The binder covers a patch on a bacterial MoaD/ThiS family protein where hydrophobic side chains from helices, strands and loops lie alongside positively charged ones. It is a helical minibinder of 63 residues.

Target sequence: MSVQISIPTVLRRFTGDQTTVALDAANVTEALNSLTAAYPALQKHLFDENGKLRSFVNIYLGEQDVRNLPDKHNTRLEDGAQLTIVPSIAGGLDIPHRSSGGDKGDSDSPLRCAGGQGGVSL

Starting binder sequence: PPSEEDEAADAVWDAYEELHKAYQANGTIDEKTVNNVLKRLAKYGDLAKEDIEEIKAQVAAAQ

Computed backbone of the complex, before any changes:
């Protein structure tokens, strides 16, 4: 499976300044292991001394926190899956701002031209 | 030897861990901890600027 992993800004220097890394992986755990195999400096940043994922490190599949999925980090990945690594202060309690789908932009709402005219009459 | 960019990245990462631990312990993050972290990161200037803004946003969301 071709998987894209979004690297948080703080860790990009350890991935050659890549914002996204493409890897082959069948599940979330395999994706993280492949990432650290390709970029060994990430090992200490993602995993603790016991080899467990650090508790402040959240993994999102799309917009969903992987810890809330039934299979957790064993969740299978489809081709083109999007993973996001996010350092999260409130981890597991709230959704981080970065992966929010909310519309926060200030956008101009141009007035629509009110141009409804009746069609043809005989 | 580690560059200033590497040191800044490590300091930012450690900041997330420290704030996370405080949040886990108390359900909030005390101002002293936040101020100490932000002061520590401020010395990296532009190298940590974007990360400081993200940390501030997450602290605000957690409060």
């Amino acid at each position: 499976m071709s998987v894209q992993i979004s690297i948080p800004t703080v860790l990009r220097r350890f991935t050659g300044d890549q914002t996204t890394v493409a890897l082959d992986a069948a599940n979330v755990t395999e994706a993280l292991n492949s990432l650290t195999a390709a970029y060994p400096a990430l090992q200490k940043h993602l995993f603790d001394e016991n080899g467990k994922l650090r508790s402040f490190v959240n993994i999102y599949l799309g917009e969903q926190d992987v810890r809330n999925l039934p299979d957790k980090h064993n969740t299978r990945l489809e081709d083109g899956a999007q993973l996001t690594i996010v350092p999260s202060i409130a981890g597991g309690l709230d959704i981080p701002h970065r992966s929010s789908g909310g519309d926060k932009g200030d956008s101009d709402s141009p007035l629509r031209c009110a141009g409804g005219q009746g069609g043809v009459s005989l | 030897p580690p560059s200033e960019e590497d040191e800044a990245a490590d300091a930012v990462w450690d900041a997330y861990e420290e704030l996370h631990k405080a949040y886990q312990a108390n359900g909030t993050i005390d101002e002293k901890t936040v101020n100490n972290v932000l002061k520590r990161l401020a010395k990296y200037g532009d190298l940590a600027k974007e990360d400081i803004e993200e940390i501030k946003a997450q602290v605000a969301a957690a409060q």

Nothing here is measured in a lab: every structure and every effect comes from a computational model.

At the start, binder helix 1 supplies most of the interface. Its Trp13 sits among target residues including Val10, His45 and Phe56, while its Tyr16 and His20 lie against Phe56 and Ile89. Binder Asp6 and Glu17 form salt bridges with target Arg13 and Arg54, respectively. From helix 3, Gln58 hydrogen-bonds to the target's backbone.

## Mutant 1: E54Q

E54Q leaves predicted affinity about the same. The mutation removes a negative charge from helix 3, but neither glutamate nor glutamine keeps a contact with the target there, so there is probably little to gain or lose. The starting design is kept.

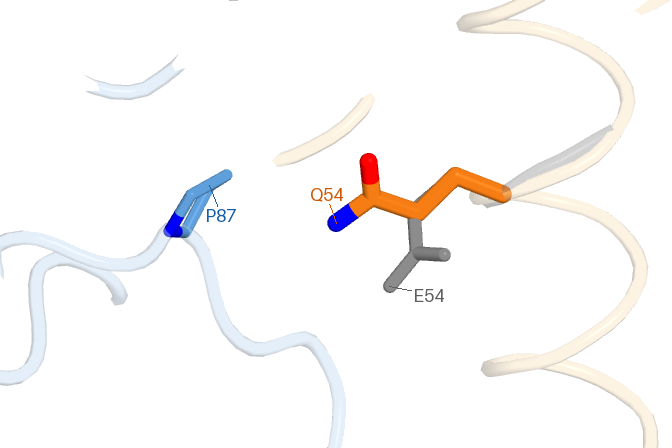
E54Q near target Pro87, with the old side chain in gray, the new one in orange and the target in blue. Throughout, dashed lines are the polar contacts of just the one model drawn; a bond that most other predictions lack is treated as absent in the text.

## Mutant 2: Y16N, Q24M and A61T

With Y16N, Q24M and A61T together, predicted binding is weaker, and all three are dropped. In helix 1, Asn16 still meets target Phe56 and Pro87 but loses the tyrosine's contact with Ile89. Met24 gives up a faint contact with target Ser55, and Thr61 in helix 3 grazes Cys113. Losing the aromatic ring is a plausible cause, though it is not tested alone.

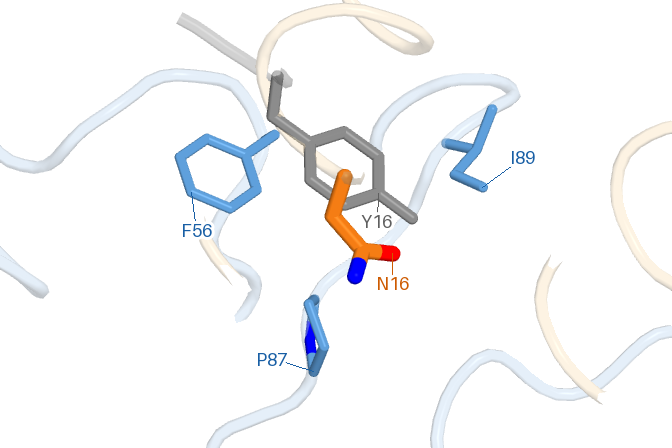
Y16N beside target Phe56, Pro87 and Ile89.

## Mutant 3: Q24A

Q24A is computed to be neutral. Gln24 in helix 1 only brushes target Ser55; with alanine there, both it and binder His20 rest against target Leu93. The added contact brings no evident benefit, so glutamine stays.

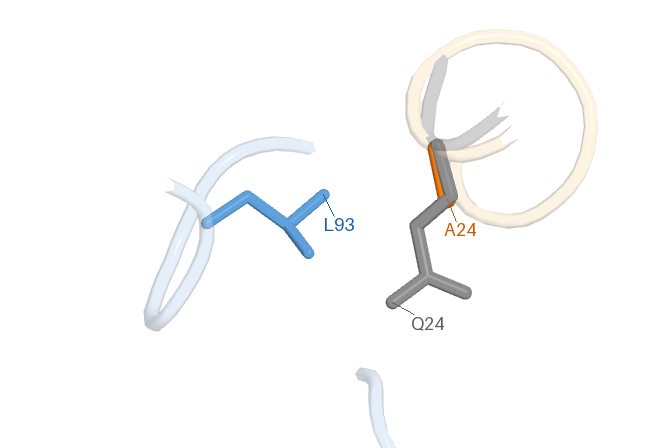
Q24A with target Leu93.

## Mutant 4: W13M

Predicted affinity increases with W13M, making this the best design so far. Met13 keeps the contacts with target Val10, Leu11, His45 and Phe56, but loses Pro8, Val57, Pro87 and a hydrogen bond to the His45 backbone. Around target Arg13, binder Glu5 trades packing for a backbone hydrogen bond, while Ser3 and Asp6 lose their polar links. A flexible methionine may fit this hydrophobic site more easily than a rigid indole, even though it touches less.

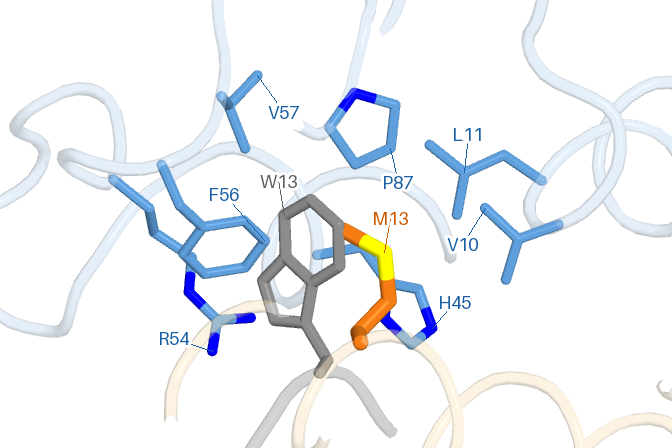
W13M among target Val10, Leu11, His45, Arg54, Phe56, Val57 and Pro87.

## Mutant 5: A9I

Adding A9I to the Met13 design makes no real difference to predicted binding. Both side chains lie against target Arg13 and Phe14 from helix 1, so the extra bulk seems tolerated. Binder Glu5 and Asp6 gain salt bridges to Arg13 without apparent reward, and alanine is retained.

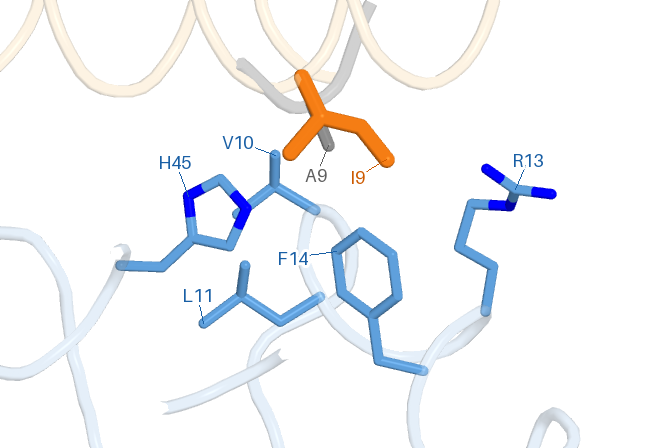
A9I near target Val10, Leu11, Arg13, Phe14 and His45.

## Mutant 6: L47F

By the model, the L47F mutant is about as likely to bind as the best design so far. This helix 3 residue hydrogen-bonds to target Arg13 through its backbone, which either amino acid can do. Binder Glu5 again gains a salt bridge to Arg13. Leucine stays.

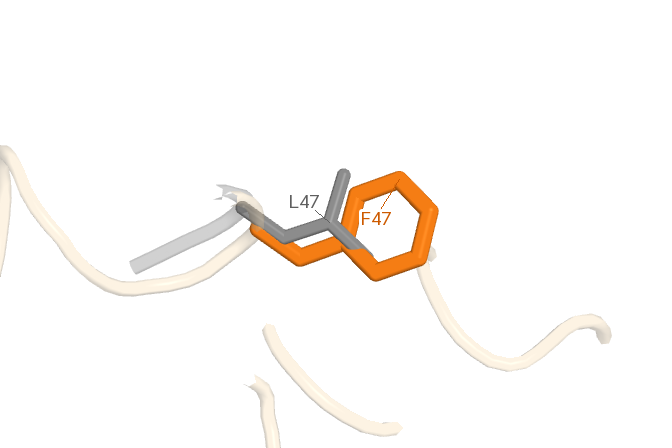
L47F, with no target residue close enough to draw.

## Mutant 7: E54D

Predicted affinity holds steady with E54D, which is not kept. The shorter acid grazes target Pro87, where glutamate has no lasting contact. Together with E54Q, this suggests that position 54 contributes little.

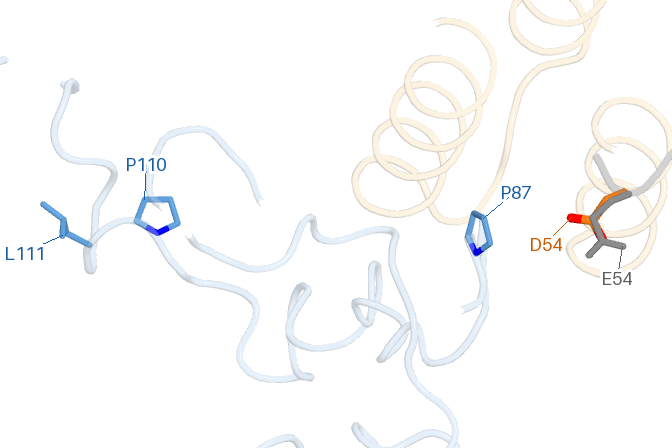
E54D with target Pro87, Pro110 and Leu111.

## Mutant 8: D6E

D6E is computed to be favorable and joins Met13 in the best design so far. Asp6, early in helix 1, only skims target Arg13 and Phe14, whereas Glu6 settles against Phe14. The extra methylene may supply the reach to that ring while preserving the charge.

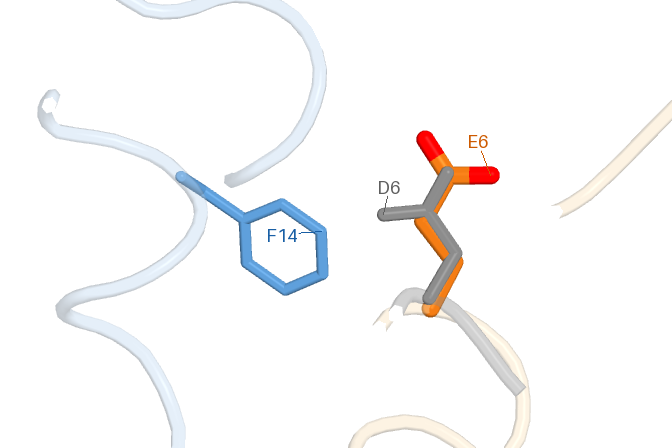
D6E beside target Phe14.

## Mutant 9: V12A, E17D and Y23M

Combining V12A, E17D and Y23M makes predicted binding far weaker, so none is kept. All lie in helix 1. Ala12 nearly loses valine's contact with target Val10, and Met23 only brushes Ile89 and Ala90, whereas tyrosine rests on Ala90. Asp17 preserves the Arg54 salt bridge and Phe56 contact, and binder Glu6 gains a bridge to target Lys44. Thinner hydrophobic packing is a likely cause, but no single mutation can be blamed.

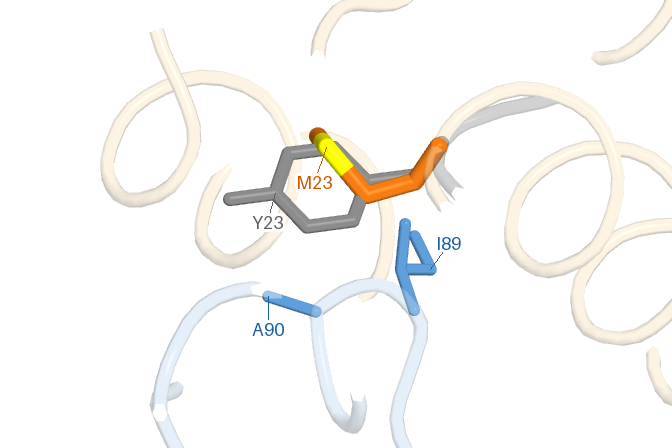
Y23M near target Ile89 and Ala90.

## Mutant 10: A57R

A57R makes the design more likely to bind, by the model, and is carried forward. Neither alanine nor arginine at this helix 3 position holds a contact with the target, so the contacts do not explain the gain.

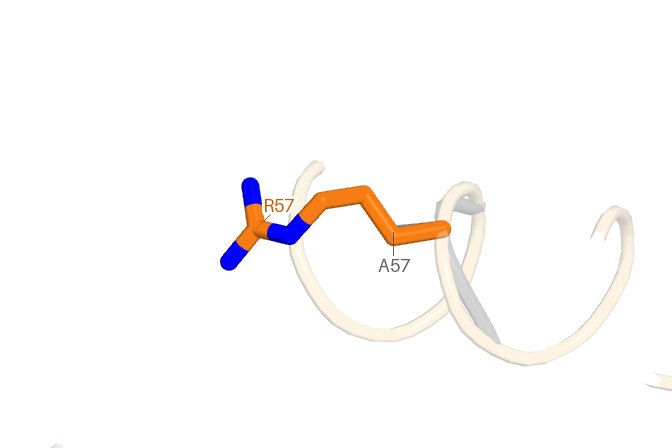
A57R, with no target residue near enough to show.

## Mutant 11: P1G, A22E and A62L

Predicted binding is stronger with P1G, A22E and A62L, and all three enter the best design so far. In helix 3, Ala62 scarcely reaches target Ala90, while Leu62 lies against Ile89, a natural hydrophobic pairing. Binder positions 1, in the opening loop, and 22, in helix 1, have no stable target contact before or after. Leucine is the tempting explanation, but it is not isolated, and the binder also shifts on the target.

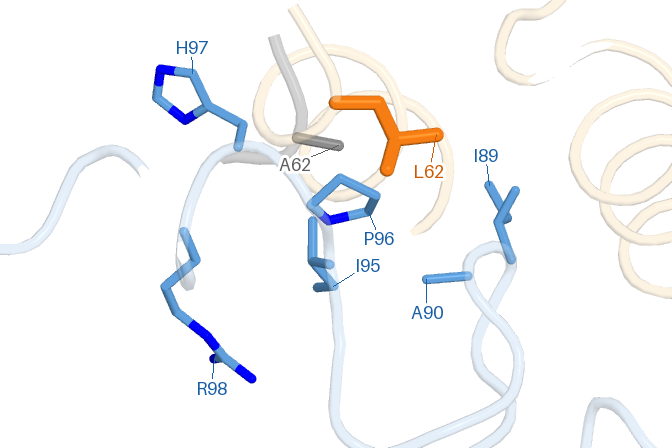
A62L with target Ile89, Ala90 and Ile95 through Arg98.

## Mutant 12: Q58Y

Predicted affinity decreases sharply with Q58Y. Gln58 hydrogen-bonds to the backbone of target Pro87 and Ile89. Tyrosine keeps the Ile89 bond and adds bonds and packing with Ser88 and Ala90, but loses the Pro87 bond. Binder Asp14 also gains a salt bridge to target Arg54. Despite these additions, the slimmer amide probably matches this stretch of backbone better, and it stays.

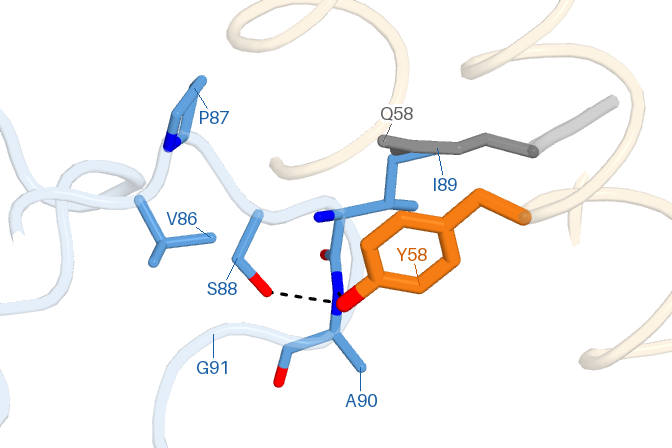
Q58Y along target Val86 through Gly91.

## Mutant 13: E5M, E17Q and A61E

Together, E5M, E17Q and A61E are computed to be neutral and are not adopted. Met5 keeps its backbone hydrogen bond to target Arg13 and adds packing there. Gln17 replaces the salt bridge to target Arg54 with a hydrogen bond and still touches Phe56. Binder position 61 remains without lasting contact. The charge at 17 may be dispensable, unless the other mutations mask a cost.

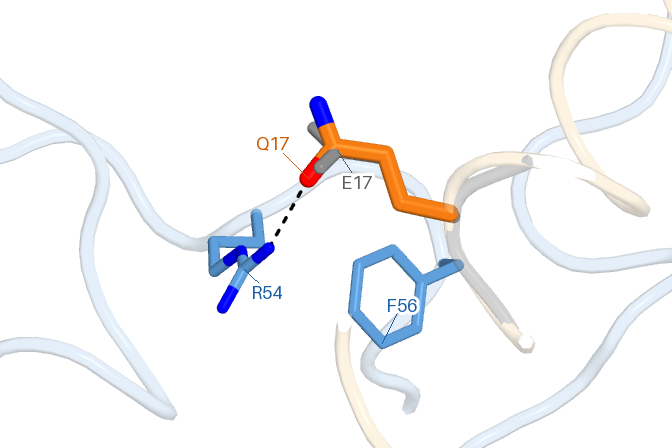
E17Q beside target Arg54 and Phe56.

## Mutant 14: M13W

The reversal M13W is computed to be unfavorable, so methionine stays. Tryptophan adds contacts with target Leu11, Val57 and Pro87 and bonds to the His45 backbone again. However, the binder moves, and helix 3 loses the links from Leu47, Glu50 and Asp51 to target Arg13, Thr9 and the Val10 backbone, respectively. The outcome agrees with mutant 4, and here the large ring may win local contacts at the expense of those elsewhere.

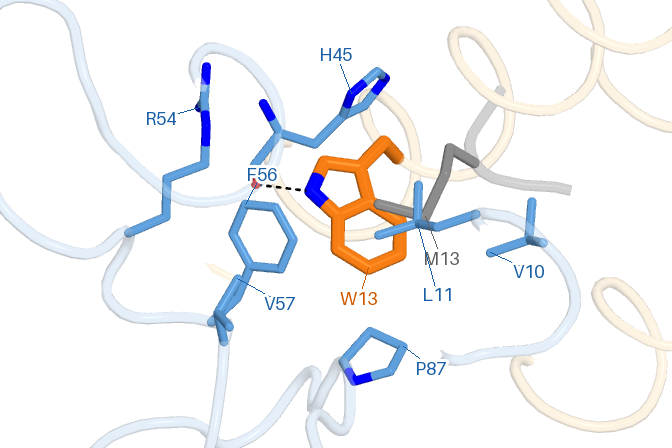
M13W among target Val10, Leu11, His45, Arg54, Phe56, Val57 and Pro87.

## Mutant 15: E6D

The reversal E6D leaves predicted binding essentially unchanged, although the contact with target Phe14 becomes faint. Glu6 is retained. Its advantage in mutant 8 may depend on the surrounding design, since reaching Phe14 makes no evident difference here.

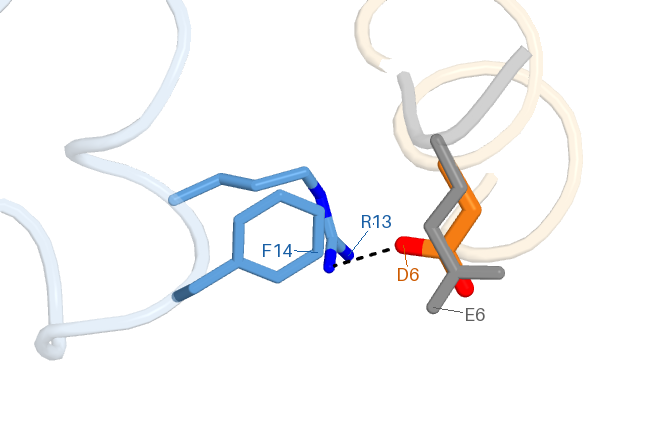
E6D near target Arg13 and Phe14.

## Mutant 16: D51Y

With D51Y, the design is far less likely to bind, by the model. Asp51 in helix 3 hydrogen-bonds to the backbone of target Val10 and forms a salt bridge with Arg13. Tyrosine touches Thr9 and Val10 and bonds to their backbone, but cannot pair charges. The binder shifts, separating Met13 from target Val10 and breaking the bond from Leu47 to Arg13. The compact acid, which is kept, probably helps seat both helices.

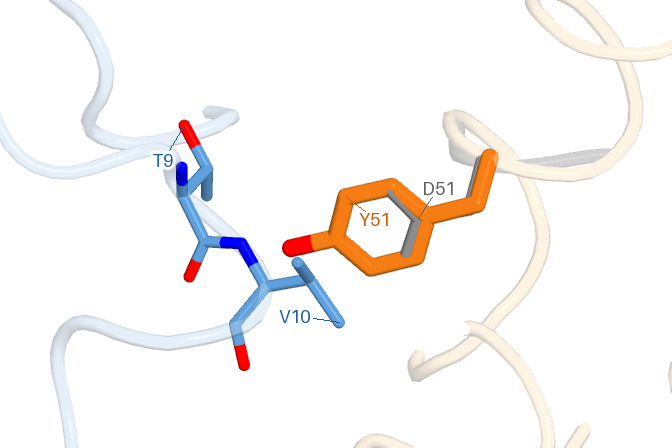
D51Y beside target Thr9 and Val10.

## Mutant 17: Y16W

Y16W decreases predicted affinity and is dropped. Trp16 keeps the contacts with target Phe56, Pro87 and Ile89 and adds Ser88. Yet the binder repositions: Met13 leaves target Val10, and Asp51 loses its hydrogen bond and salt bridge. As at position 13, a bulkier side chain appears to disturb the wider fit.

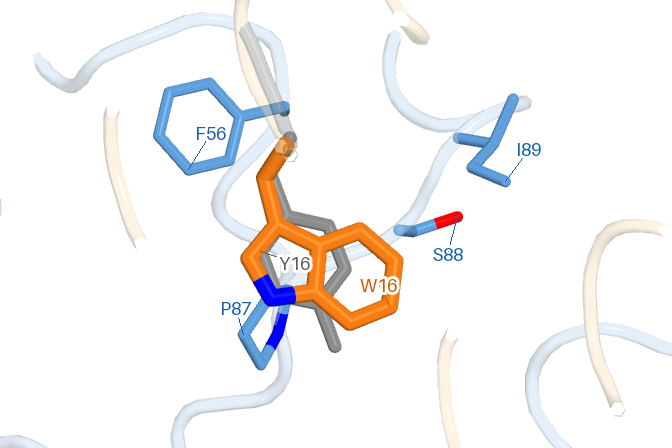
Y16W with target Phe56, Pro87, Ser88 and Ile89.

## What this target wants

The overall best design is mutant 11, which carries P1G, D6E, W13M, A22E, A57R and A62L. Its predicted binding is far stronger than the starting design's, and the model is confident in its interface.

Final binder sequence: GPSEEEEAADAVMDAYEELHKEYQANGTIDEKTVNNVLKRLAKYGDLAKEDIEEIKRQVAALQ

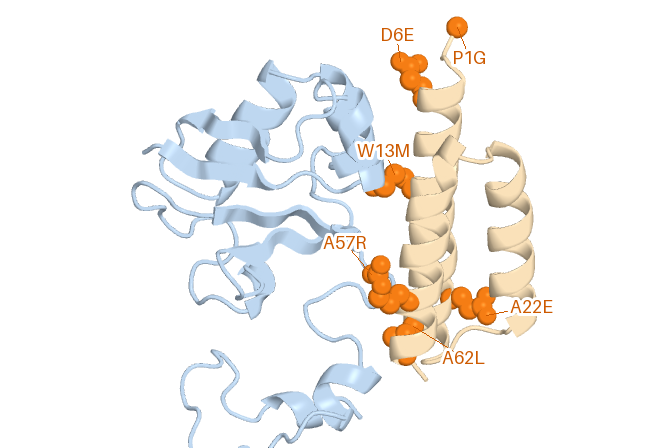
The final complex, with the target in pale blue, the binder in pale orange and side chains that differ from the start as orange spheres.

The predictions favor a helix 1 face that covers target Val10, Phe56 and Ile89 without crowding them. That means flexible methionine at binder position 13 and tyrosine at 16. Val12, Tyr23 and, in helix 3, Leu62 may add useful packing, though they are tested only in combinations. Leu19 and His20 also contact target Ile89 but are never varied.

For polar contacts, the predictions favor a small acid at binder position 51, facing target Arg13 and the Val10 backbone, and glutamine at 58, facing the Pro87 and Ile89 backbone. An acid or amide at 17 appears to suit target Arg54. Binder Arg57 helps for reasons unknown, and Glu6 helps in only one background.

The changes to avoid are tryptophan at 13 or 16, tyrosine at 51 or 58, and probably trimming the hydrophobic face. In these predictions, extra local contacts are a poor guide, and what seems to matter is that both helices stay well seated.